# Sequential Substitutions in a Nanobody Directed at Ribosomal Protein uL30

The target was the large ribosomal subunit protein uL30 from Acidimicrobiales, a component of the ribosome's large subunit; the sequence used may represent one domain of it.

Target sequence: MTPARSRSGASADAQAALRVTQVRSSASTKPKHRGTLRALGLRGVGRSRVLPDRPDVRGMIARVPHLVEVTEASAEELASEREKIEAVRATHRAAERRATTPGGTT

The binder was a nanobody of 118 residues. Both chains are numbered sequentially as shown, not by an antibody scheme.

Starting binder sequence: QVQLVETGGGLVQPGGSLKLSCAASGSHSHLNWEGWYRQAPGKQRELVATMFSNGFILSEDSVKGRFTISRDNAKNTVYLQMNSLKPEDTAVYYCNAWSSSDGDSEYWGQGTQVTVSS

All structures and outcomes below are computed: each verdict reflects how a structure prediction model viewed the interface, and none was measured in a laboratory.

The modelled site combined a helix carrying target Arg58, Ile61 and Ala62, a strand segment with Val70, Thr71 and Glu72, and the loop residues Pro65 and His66 between them. Leu18, on another strand, lay nearby. The surface was therefore largely nonpolar, with charged residues around it. In the starting design, CDR2 of the binder covered most of this site, while CDR3 reached target Arg24, Lys32, His33 and His66.

## 1. Trial 1: Phe52Met/Ser53Leu/Asn54Asp

In silico, the Phe52Met/Ser53Leu/Asn54Asp variant's affinity declined greatly relative to the running best, which was the starting design. All three positions are in CDR2. Phe52 had rested against target Ile61, Pro65, Val68 and Val70, Ser53 had hydrogen-bonded to Glu69, and Asn54 had hydrogen-bonded to the backbone of Val70. The variant's placement was too uncertain to assign new contacts. One likely factor is the negative charge of Asp54 close to target Glu69. The starting design was retained.

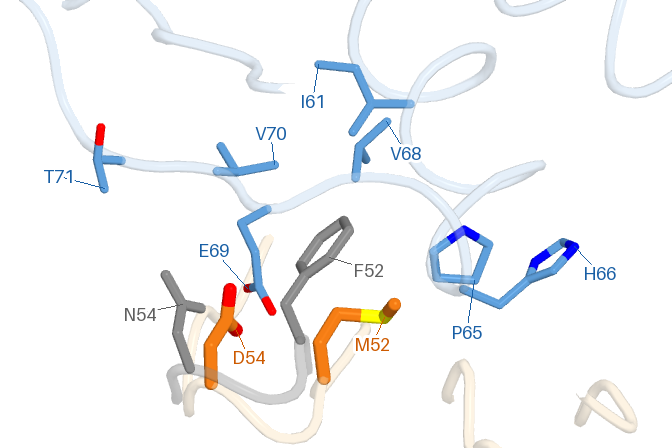
Close-up of Phe52Met and Asn54Asp near target Ile61, Pro65, Glu69 and Val70, with the old side chains gray, the new ones orange and the target's residues blue. The close-ups each come from a single predicted structure, whose polar contacts are dashed; some don't hold up in repeat predictions, and the text doesn't count them.

## 2. Trial 2: Leu58Tyr/Trp98His

Scored Leu58Tyr/Trp98His. Predicted verdict: large loss. Leu58, in CDR2, had contacted target Leu18, Arg58 and Ile61; Trp98, in CDR3, had lain against His33 and His66. With the substitutions, the model no longer placed the binder reliably. Both replacements are more polar than the originals, which probably suited the nonpolar part of the site less well. The starting design remained the running best.

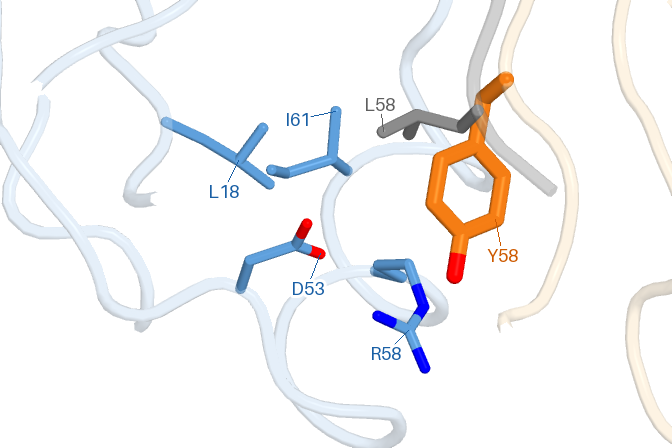
Close-up of Leu58Tyr with target Leu18, Asp53, Arg58 and Ile61.

## 3. Trial 3: Ser53Met/Asn54Gly

Ser53Met/Asn54Gly and its predicted consequence for complex formation with the target: a loss. In these neighboring CDR2 positions, Ser53 had hydrogen-bonded to target Glu69, and Asn54 to the backbone of Val70. Met53 made only slight contact with Pro65, His66 and Glu69, and Gly54 grazed Glu69. A new hydrogen bond from binder Asp104 to His33 did not compensate. The loss of two polar side chains, and their hydrogen bonds, plausibly explains the decline. Neither substitution was kept.

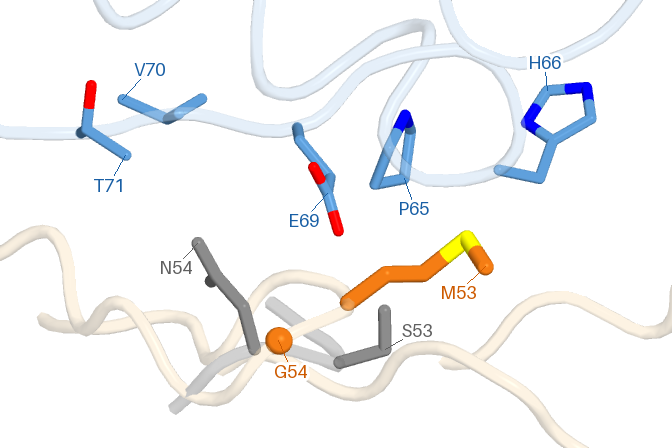
Close-up of Ser53Met and Asn54Gly with target Pro65, His66, Glu69, Val70 and Thr71.

## 4. Trial 4: Asn54Asp/Ser59Gly/Ser100Glu

Predicted binding strength for the Asn54Asp/Ser59Gly/Ser100Glu variant seemed far lower than for the running best. Asn54 in CDR2 had contacted target Glu69 and the backbone of Val70, Ser59 had touched Arg58 only lightly, and Ser100 in CDR3 had hydrogen-bonded to Arg24. No replacement contacts could be assigned with confidence. As in Trial 1, Asp54 would have set a like charge near Glu69, a possible contributor. The starting design was carried forward.

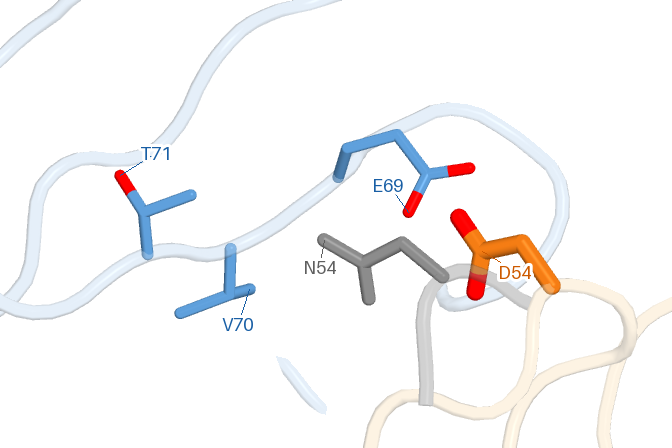
Close-up of Asn54Asp with target Glu69, Val70 and Thr71.

## 5. Trial 5: Phe52Gln/Trp98Ile

The Phe52Gln/Trp98Ile variant, set against the running best, was predicted to be a much weaker binder of the target. Phe52 of CDR2 had covered target Ile61, Pro65, Val68 and Val70, whereas Trp98 of CDR3 had rested on His33 and His66. The variant's pose was unreliable. Gln52 offers a polar side chain to a mostly nonpolar patch, a probable disadvantage, though the effect of Ile98 cannot be separated from it. The running best did not change.

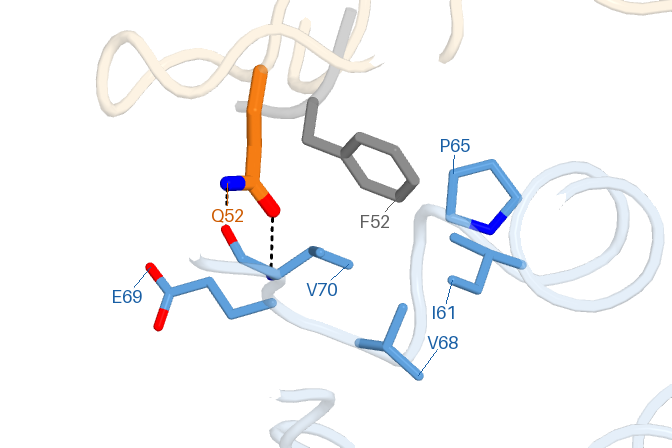
Close-up of Phe52Gln with target Ile61, Pro65, Val68, Glu69 and Val70.

## 6. Trial 6: Leu58Phe/Ser100Ala/Glu106Ile

In the event of Leu58Phe/Ser100Ala/Glu106Ile, affinity for the target would probably decrease, and by a wide margin. Leu58 in CDR2 had contacted target Leu18, Arg58 and Ile61. In CDR3, Ser100 had hydrogen-bonded to Arg24, and Glu106 had formed a salt bridge with Lys32. The model gave no dependable arrangement for the new side chains. Ile106 has no charge with which to pair with Lys32, which may have contributed. All three substitutions were dropped.

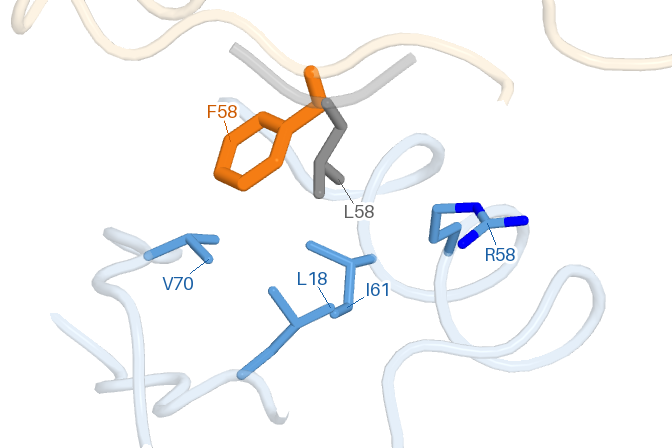
Close-up of Leu58Phe with target Leu18, Arg58, Ile61 and Val70.

## 7. Trial 7: Phe56Leu/Ser100Arg/Glu106Asp

In silico, the Phe56Leu/Ser100Arg/Glu106Asp variant's affinity fell far below that of the running best. Phe56 in CDR2 had lain across target Leu18, Val70, Thr71 and Glu72; Ser100 and Glu106 in CDR3 had engaged Arg24 and Lys32, respectively. The altered complex was not confidently modelled. Arg100 would have brought a positive charge toward Arg24, a plausible source of repulsion. The starting design still stood.

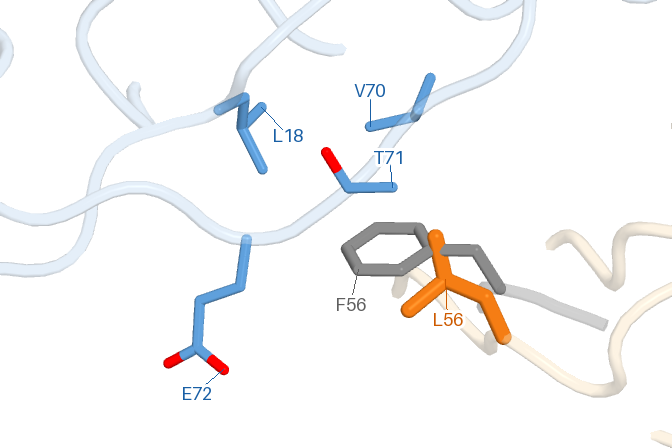
Close-up of Phe56Leu with target Leu18, Val70, Thr71 and Glu72.

## 8. Trial 8: Phe56Trp/Ser59Pro

Scored Phe56Trp/Ser59Pro. Predicted verdict: large loss. Phe56 had contacted target Leu18, Val70, Thr71 and Glu72, while Ser59, also in CDR2, had only brushed Arg58. Neither new side chain received a trustworthy position. Trp56 remains aromatic and largely nonpolar, so a change in polarity is not an obvious cause, and the contacts leave the result unexplained. The running best was unchanged.

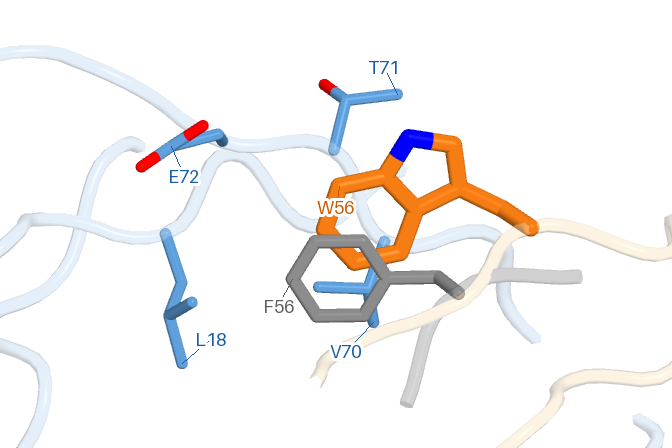
Close-up of Phe56Trp with target Leu18, Val70, Thr71 and Glu72.

## 9. Trial 9: Asn54Lys/Phe56Trp/Leu58Lys

Asn54Lys/Phe56Trp/Leu58Lys and its predicted consequence for complex formation with the target: a loss. All three positions belong to CDR2, and the binder adopted a different pose. Trp56 kept contact with target Val70, Thr71 and Glu72 and gained a hydrogen bond to the backbone of Val70. Lys54, however, held no lasting contact, and Lys58 exchanged Leu18, Arg58 and Ile61 for Glu72. Replacing nonpolar Leu58 with a charged side chain probably weakened cover of the helix. The starting design was kept.

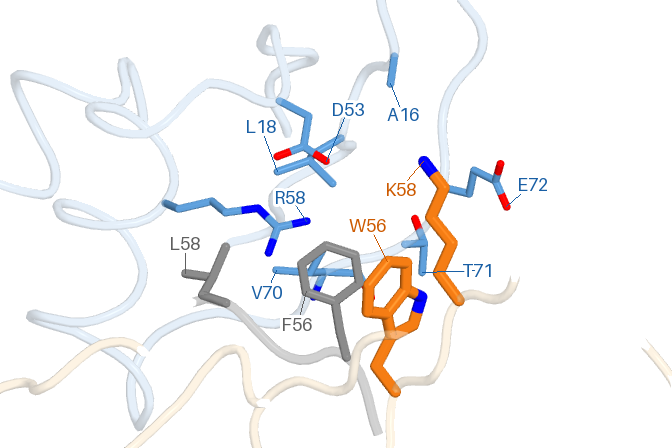
Close-up of Phe56Trp and Leu58Lys with target Leu18, Arg58, Val70, Thr71 and Glu72 among the residues drawn.

## 10. Trial 10: Glu34Ile/Phe56Gln

Predicted binding strength for the Glu34Ile/Phe56Gln variant seemed far lower than for the running best. Glu34 in CDR1 had rested against target Pro65, and Phe56 in CDR2 against Leu18, Val70, Thr71 and Glu72. The variant's own contacts could not be read with confidence. Gln56 gives up an aromatic ring for a polar side chain beside Leu18 and Val70, a likely handicap. Neither substitution was carried on.

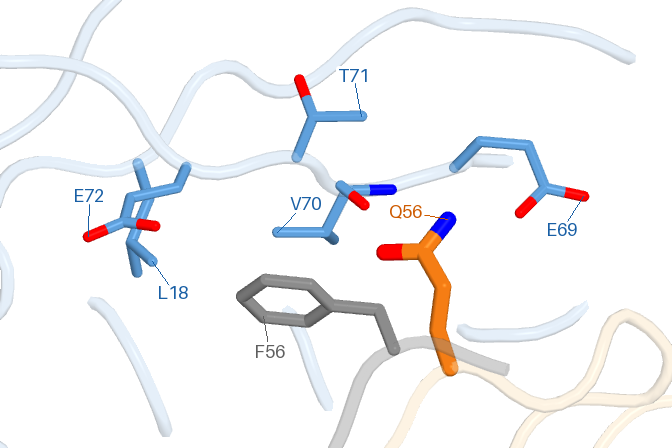
Close-up of Phe56Gln with target Leu18, Glu69, Val70, Thr71 and Glu72.

## 11. Trial 11: Glu34Asp/Asn54Gly/Phe56Leu

The Glu34Asp/Asn54Gly/Phe56Leu variant, set against the running best, was predicted to be a much weaker binder of the target. Glu34 had contacted target Pro65, Asn54 had hydrogen-bonded to the backbone of Val70, and Phe56 had covered the strand residues with Leu18. The new interface was left unresolved. Gly54 has no side chain to make the Asn54 hydrogen bond, one plausible part of the loss. The starting design remained in place.

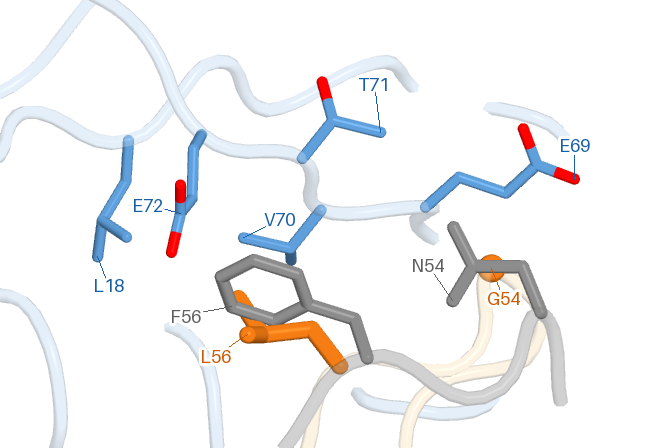
Close-up of Phe56Leu and Asn54Gly with target Leu18, Glu69, Val70, Thr71 and Glu72.

## 12. Trial 12: Glu34Met/Trp98Glu/Asp104Gly

In the event of Glu34Met/Trp98Glu/Asp104Gly, affinity for the target would probably decrease sharply. Glu34 of CDR1 had contacted target Pro65. In CDR3, Trp98 had lain against His33 and His66, and Asp104 had lightly touched residues from Ser28 to Lys30 as well as both histidines. The model could not settle the variant's pose. Exchanging aromatic Trp98 for charged Glu may have removed useful nonpolar contact. No substitution was retained.

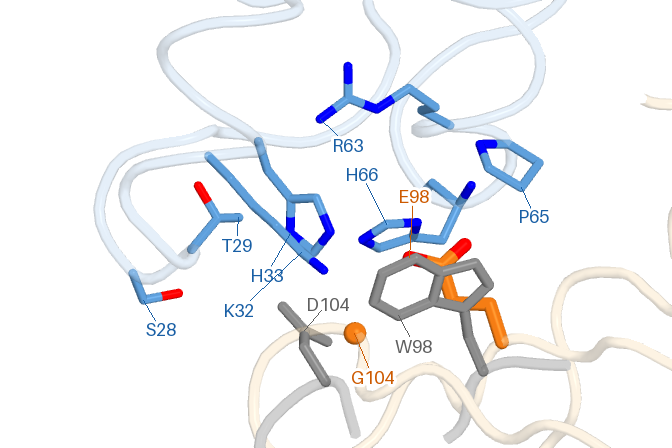
Close-up of Trp98Glu and Asp104Gly with target Ser28, Lys32, His33, Pro65 and His66 among the residues drawn.

## 13. Trial 13: Glu34Trp/Asn54His/Leu58Ser

In silico, the Glu34Trp/Asn54His/Leu58Ser variant's affinity declined greatly relative to the running best. Glu34 had met target Pro65, Asn54 had reached Glu69 and the backbone of Val70, and Leu58 had contacted Leu18, Arg58 and Ile61. No reliable contacts emerged for the replacements. Ser58 is smaller and more polar than Leu, so it probably covered Leu18 and Ile61 less well. The starting design was again retained.

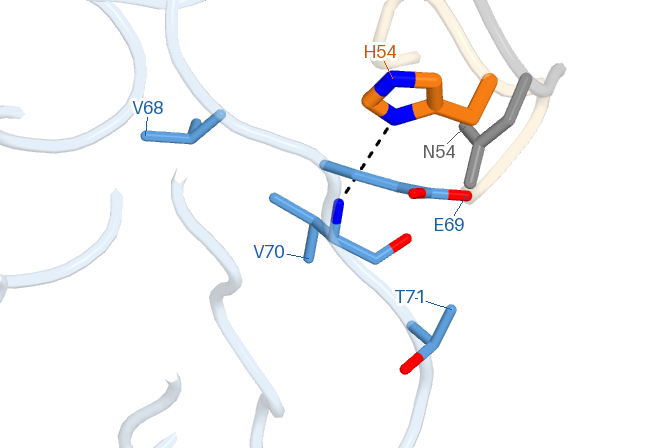
Close-up of Asn54His with target Val68, Glu69, Val70 and Thr71.

## 14. Trial 14: Phe52Tyr/Phe56Lys/Trp98Ser

Scored Phe52Tyr/Phe56Lys/Trp98Ser. Predicted verdict: large loss. The two CDR2 phenylalanines had covered target Ile61, Pro65, Val68 and Val70 (Phe52) and Leu18, Val70, Thr71 and Glu72 (Phe56); Trp98 of CDR3 had rested on His33 and His66. The modelled placement was uncertain. Lys56 and Ser98 both remove aromatic surface, a probable weakness, but their shares cannot be separated. The running best stayed the same.

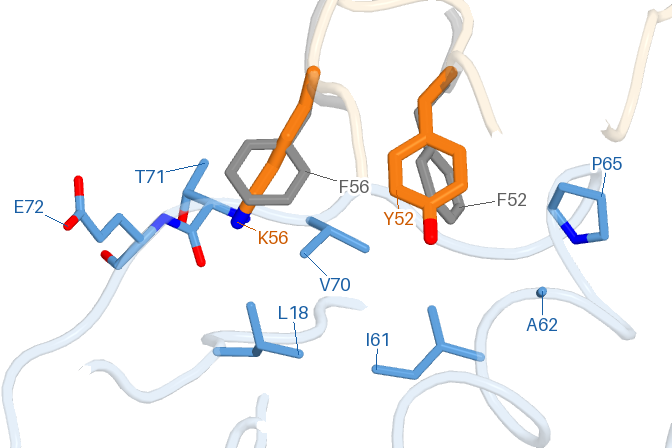
Close-up of Phe52Tyr and Phe56Lys with target Leu18, Ile61, Pro65, Val70 and Glu72 among the residues drawn.

## 15. Trial 15: Phe52Met/Leu58Val

Phe52Met/Leu58Val and its predicted consequence for complex formation with the target: a large loss. In CDR2, Phe52 had contacted target Ile61, Pro65, Val68 and Val70, and Leu58 had contacted Leu18, Arg58 and Ile61. The new contacts could not be established. Both replacements are nonpolar, so hydrophobic character alone was evidently not enough; the contacts do not show why. The starting design went forward.

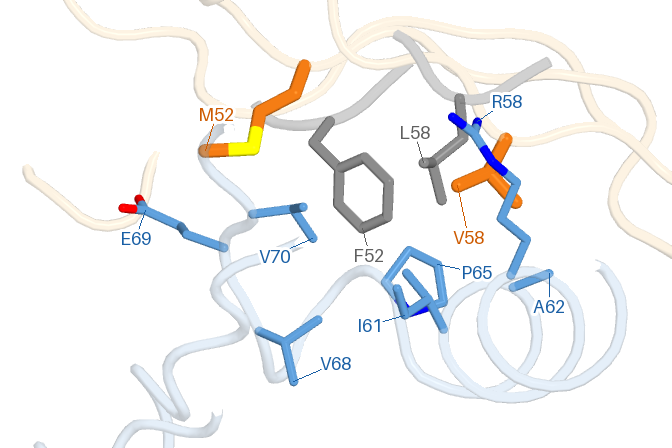
Close-up of Phe52Met and Leu58Val with target Arg58, Ile61, Pro65, Val68 and Val70 among the residues drawn.

## 16. Trial 16: Trp33Ala/Asp104Gly

Predicted binding strength for the Trp33Ala/Asp104Gly variant seemed higher than for the running best. Trp33 in CDR1 had held no stable target contact, whereas Ala33 rested against target Pro65. In CDR3, Gly104 kept only light contact with His33 and His66, and Ser100 gained contact with Arg24. The smaller Ala33 may have fitted better beside Pro65, though the two substitutions were not tested apart. Both were carried forward in a new running best.

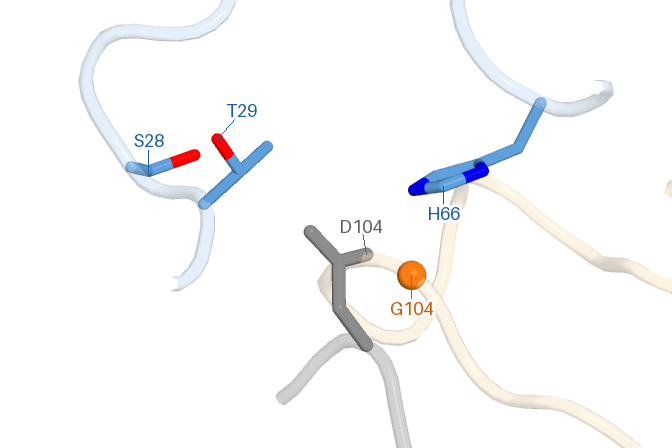
Close-up of Asp104Gly with target Ser28, Thr29 and His66.

## 17. Trial 17: Thr50Phe/Leu58Ile/Trp98Phe

The Thr50Phe/Leu58Ile/Trp98Phe variant, set against the running best with Ala33 and Gly104, was predicted to be a much stronger binder of the target. In CDR2, Thr50 had made no stable contact, but Phe50 lay against target Ala62 and Pro65; Ile58 kept Arg58 and Ile61 but lost Leu18. In CDR3, Phe98 kept Pro65 and His66 and added Arg63. Contacts from Ser53 and Asn54 to Glu69 disappeared. The added nonpolar surface of Phe50 probably helped outweigh them, although no substitution was isolated. All three joined the running best.

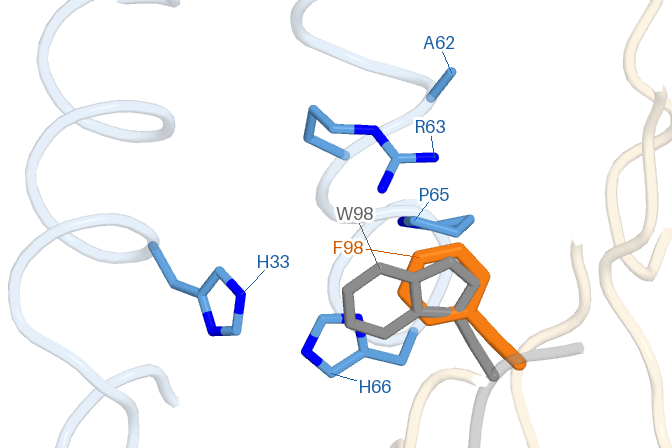
Close-up of Trp98Phe with target His33, Ala62, Arg63, Pro65 and His66.

## Final design

The Trial 17 design, carrying Trp33Ala, Thr50Phe, Leu58Ile, Trp98Phe and Asp104Gly, was the overall best, with predicted affinity far above that of the starting design.

Final binder sequence: QVQLVETGGGLVQPGGSLKLSCAASGSHSHLNAEGWYRQAPGKQRELVAFMFSNGFIISEDSVKGRFTISRDNAKNTVYLQMNSLKPEDTAVYYCNAFSSSDGGSEYWGQGTQVTVSS

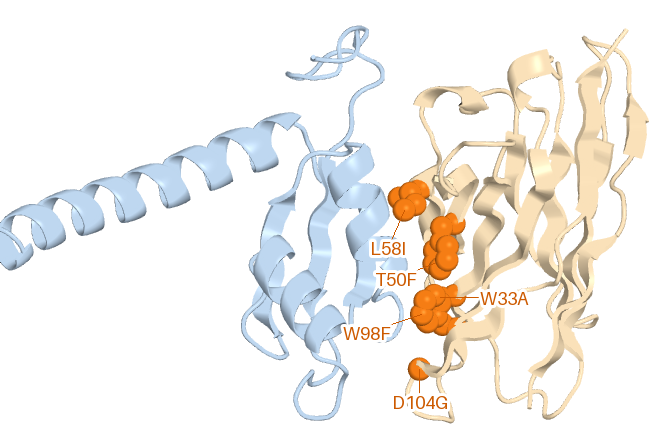
The whole final complex, with the target pale blue, the binder pale orange and the side chains that differ from the start shown as orange spheres.

## What this target wants from a binder

The predictions favor a nonpolar, largely aromatic center. Phe52 and Phe56 should be kept: Met, Gln and Tyr at 52, and Leu, Trp, Gln and Lys at 56, all appeared in weaker variants, though always with other substitutions. Phe50 adds cover over target Ala62 and Pro65. At 98, Phe is favored, while His, Ile, Glu and Ser came with losses. Position 58 suits Leu or Ile; Tyr, Phe, Lys, Val and Ser did not prosper in their combinations.

Around this center, polar groups matter. Asn54 is best retained for its hydrogen bond to the backbone of target Val70, since Asp, Gly, Lys and His all accompanied declines. Ser53 appears less critical, because its bond to Glu69 was absent from the final design. Asp61 pairs with target Arg58, Lys64 with Asp53, and Glu106 with Arg63 in the final model; replacing Glu106 with Ile or Asp accompanied losses. Ser100 is also worth keeping, as its backbone hydrogen-bonds to Arg24.

Small residues are acceptable at 33 and 104. Gly104 occurred in both a weaker and a stronger variant, so it is not harmful in itself. The main things to avoid are polar or charged replacements in the nonpolar center and a negative charge at 54 near target Glu69. Because substitutions were always tested together, these remain predicted preferences, not proven single-residue effects.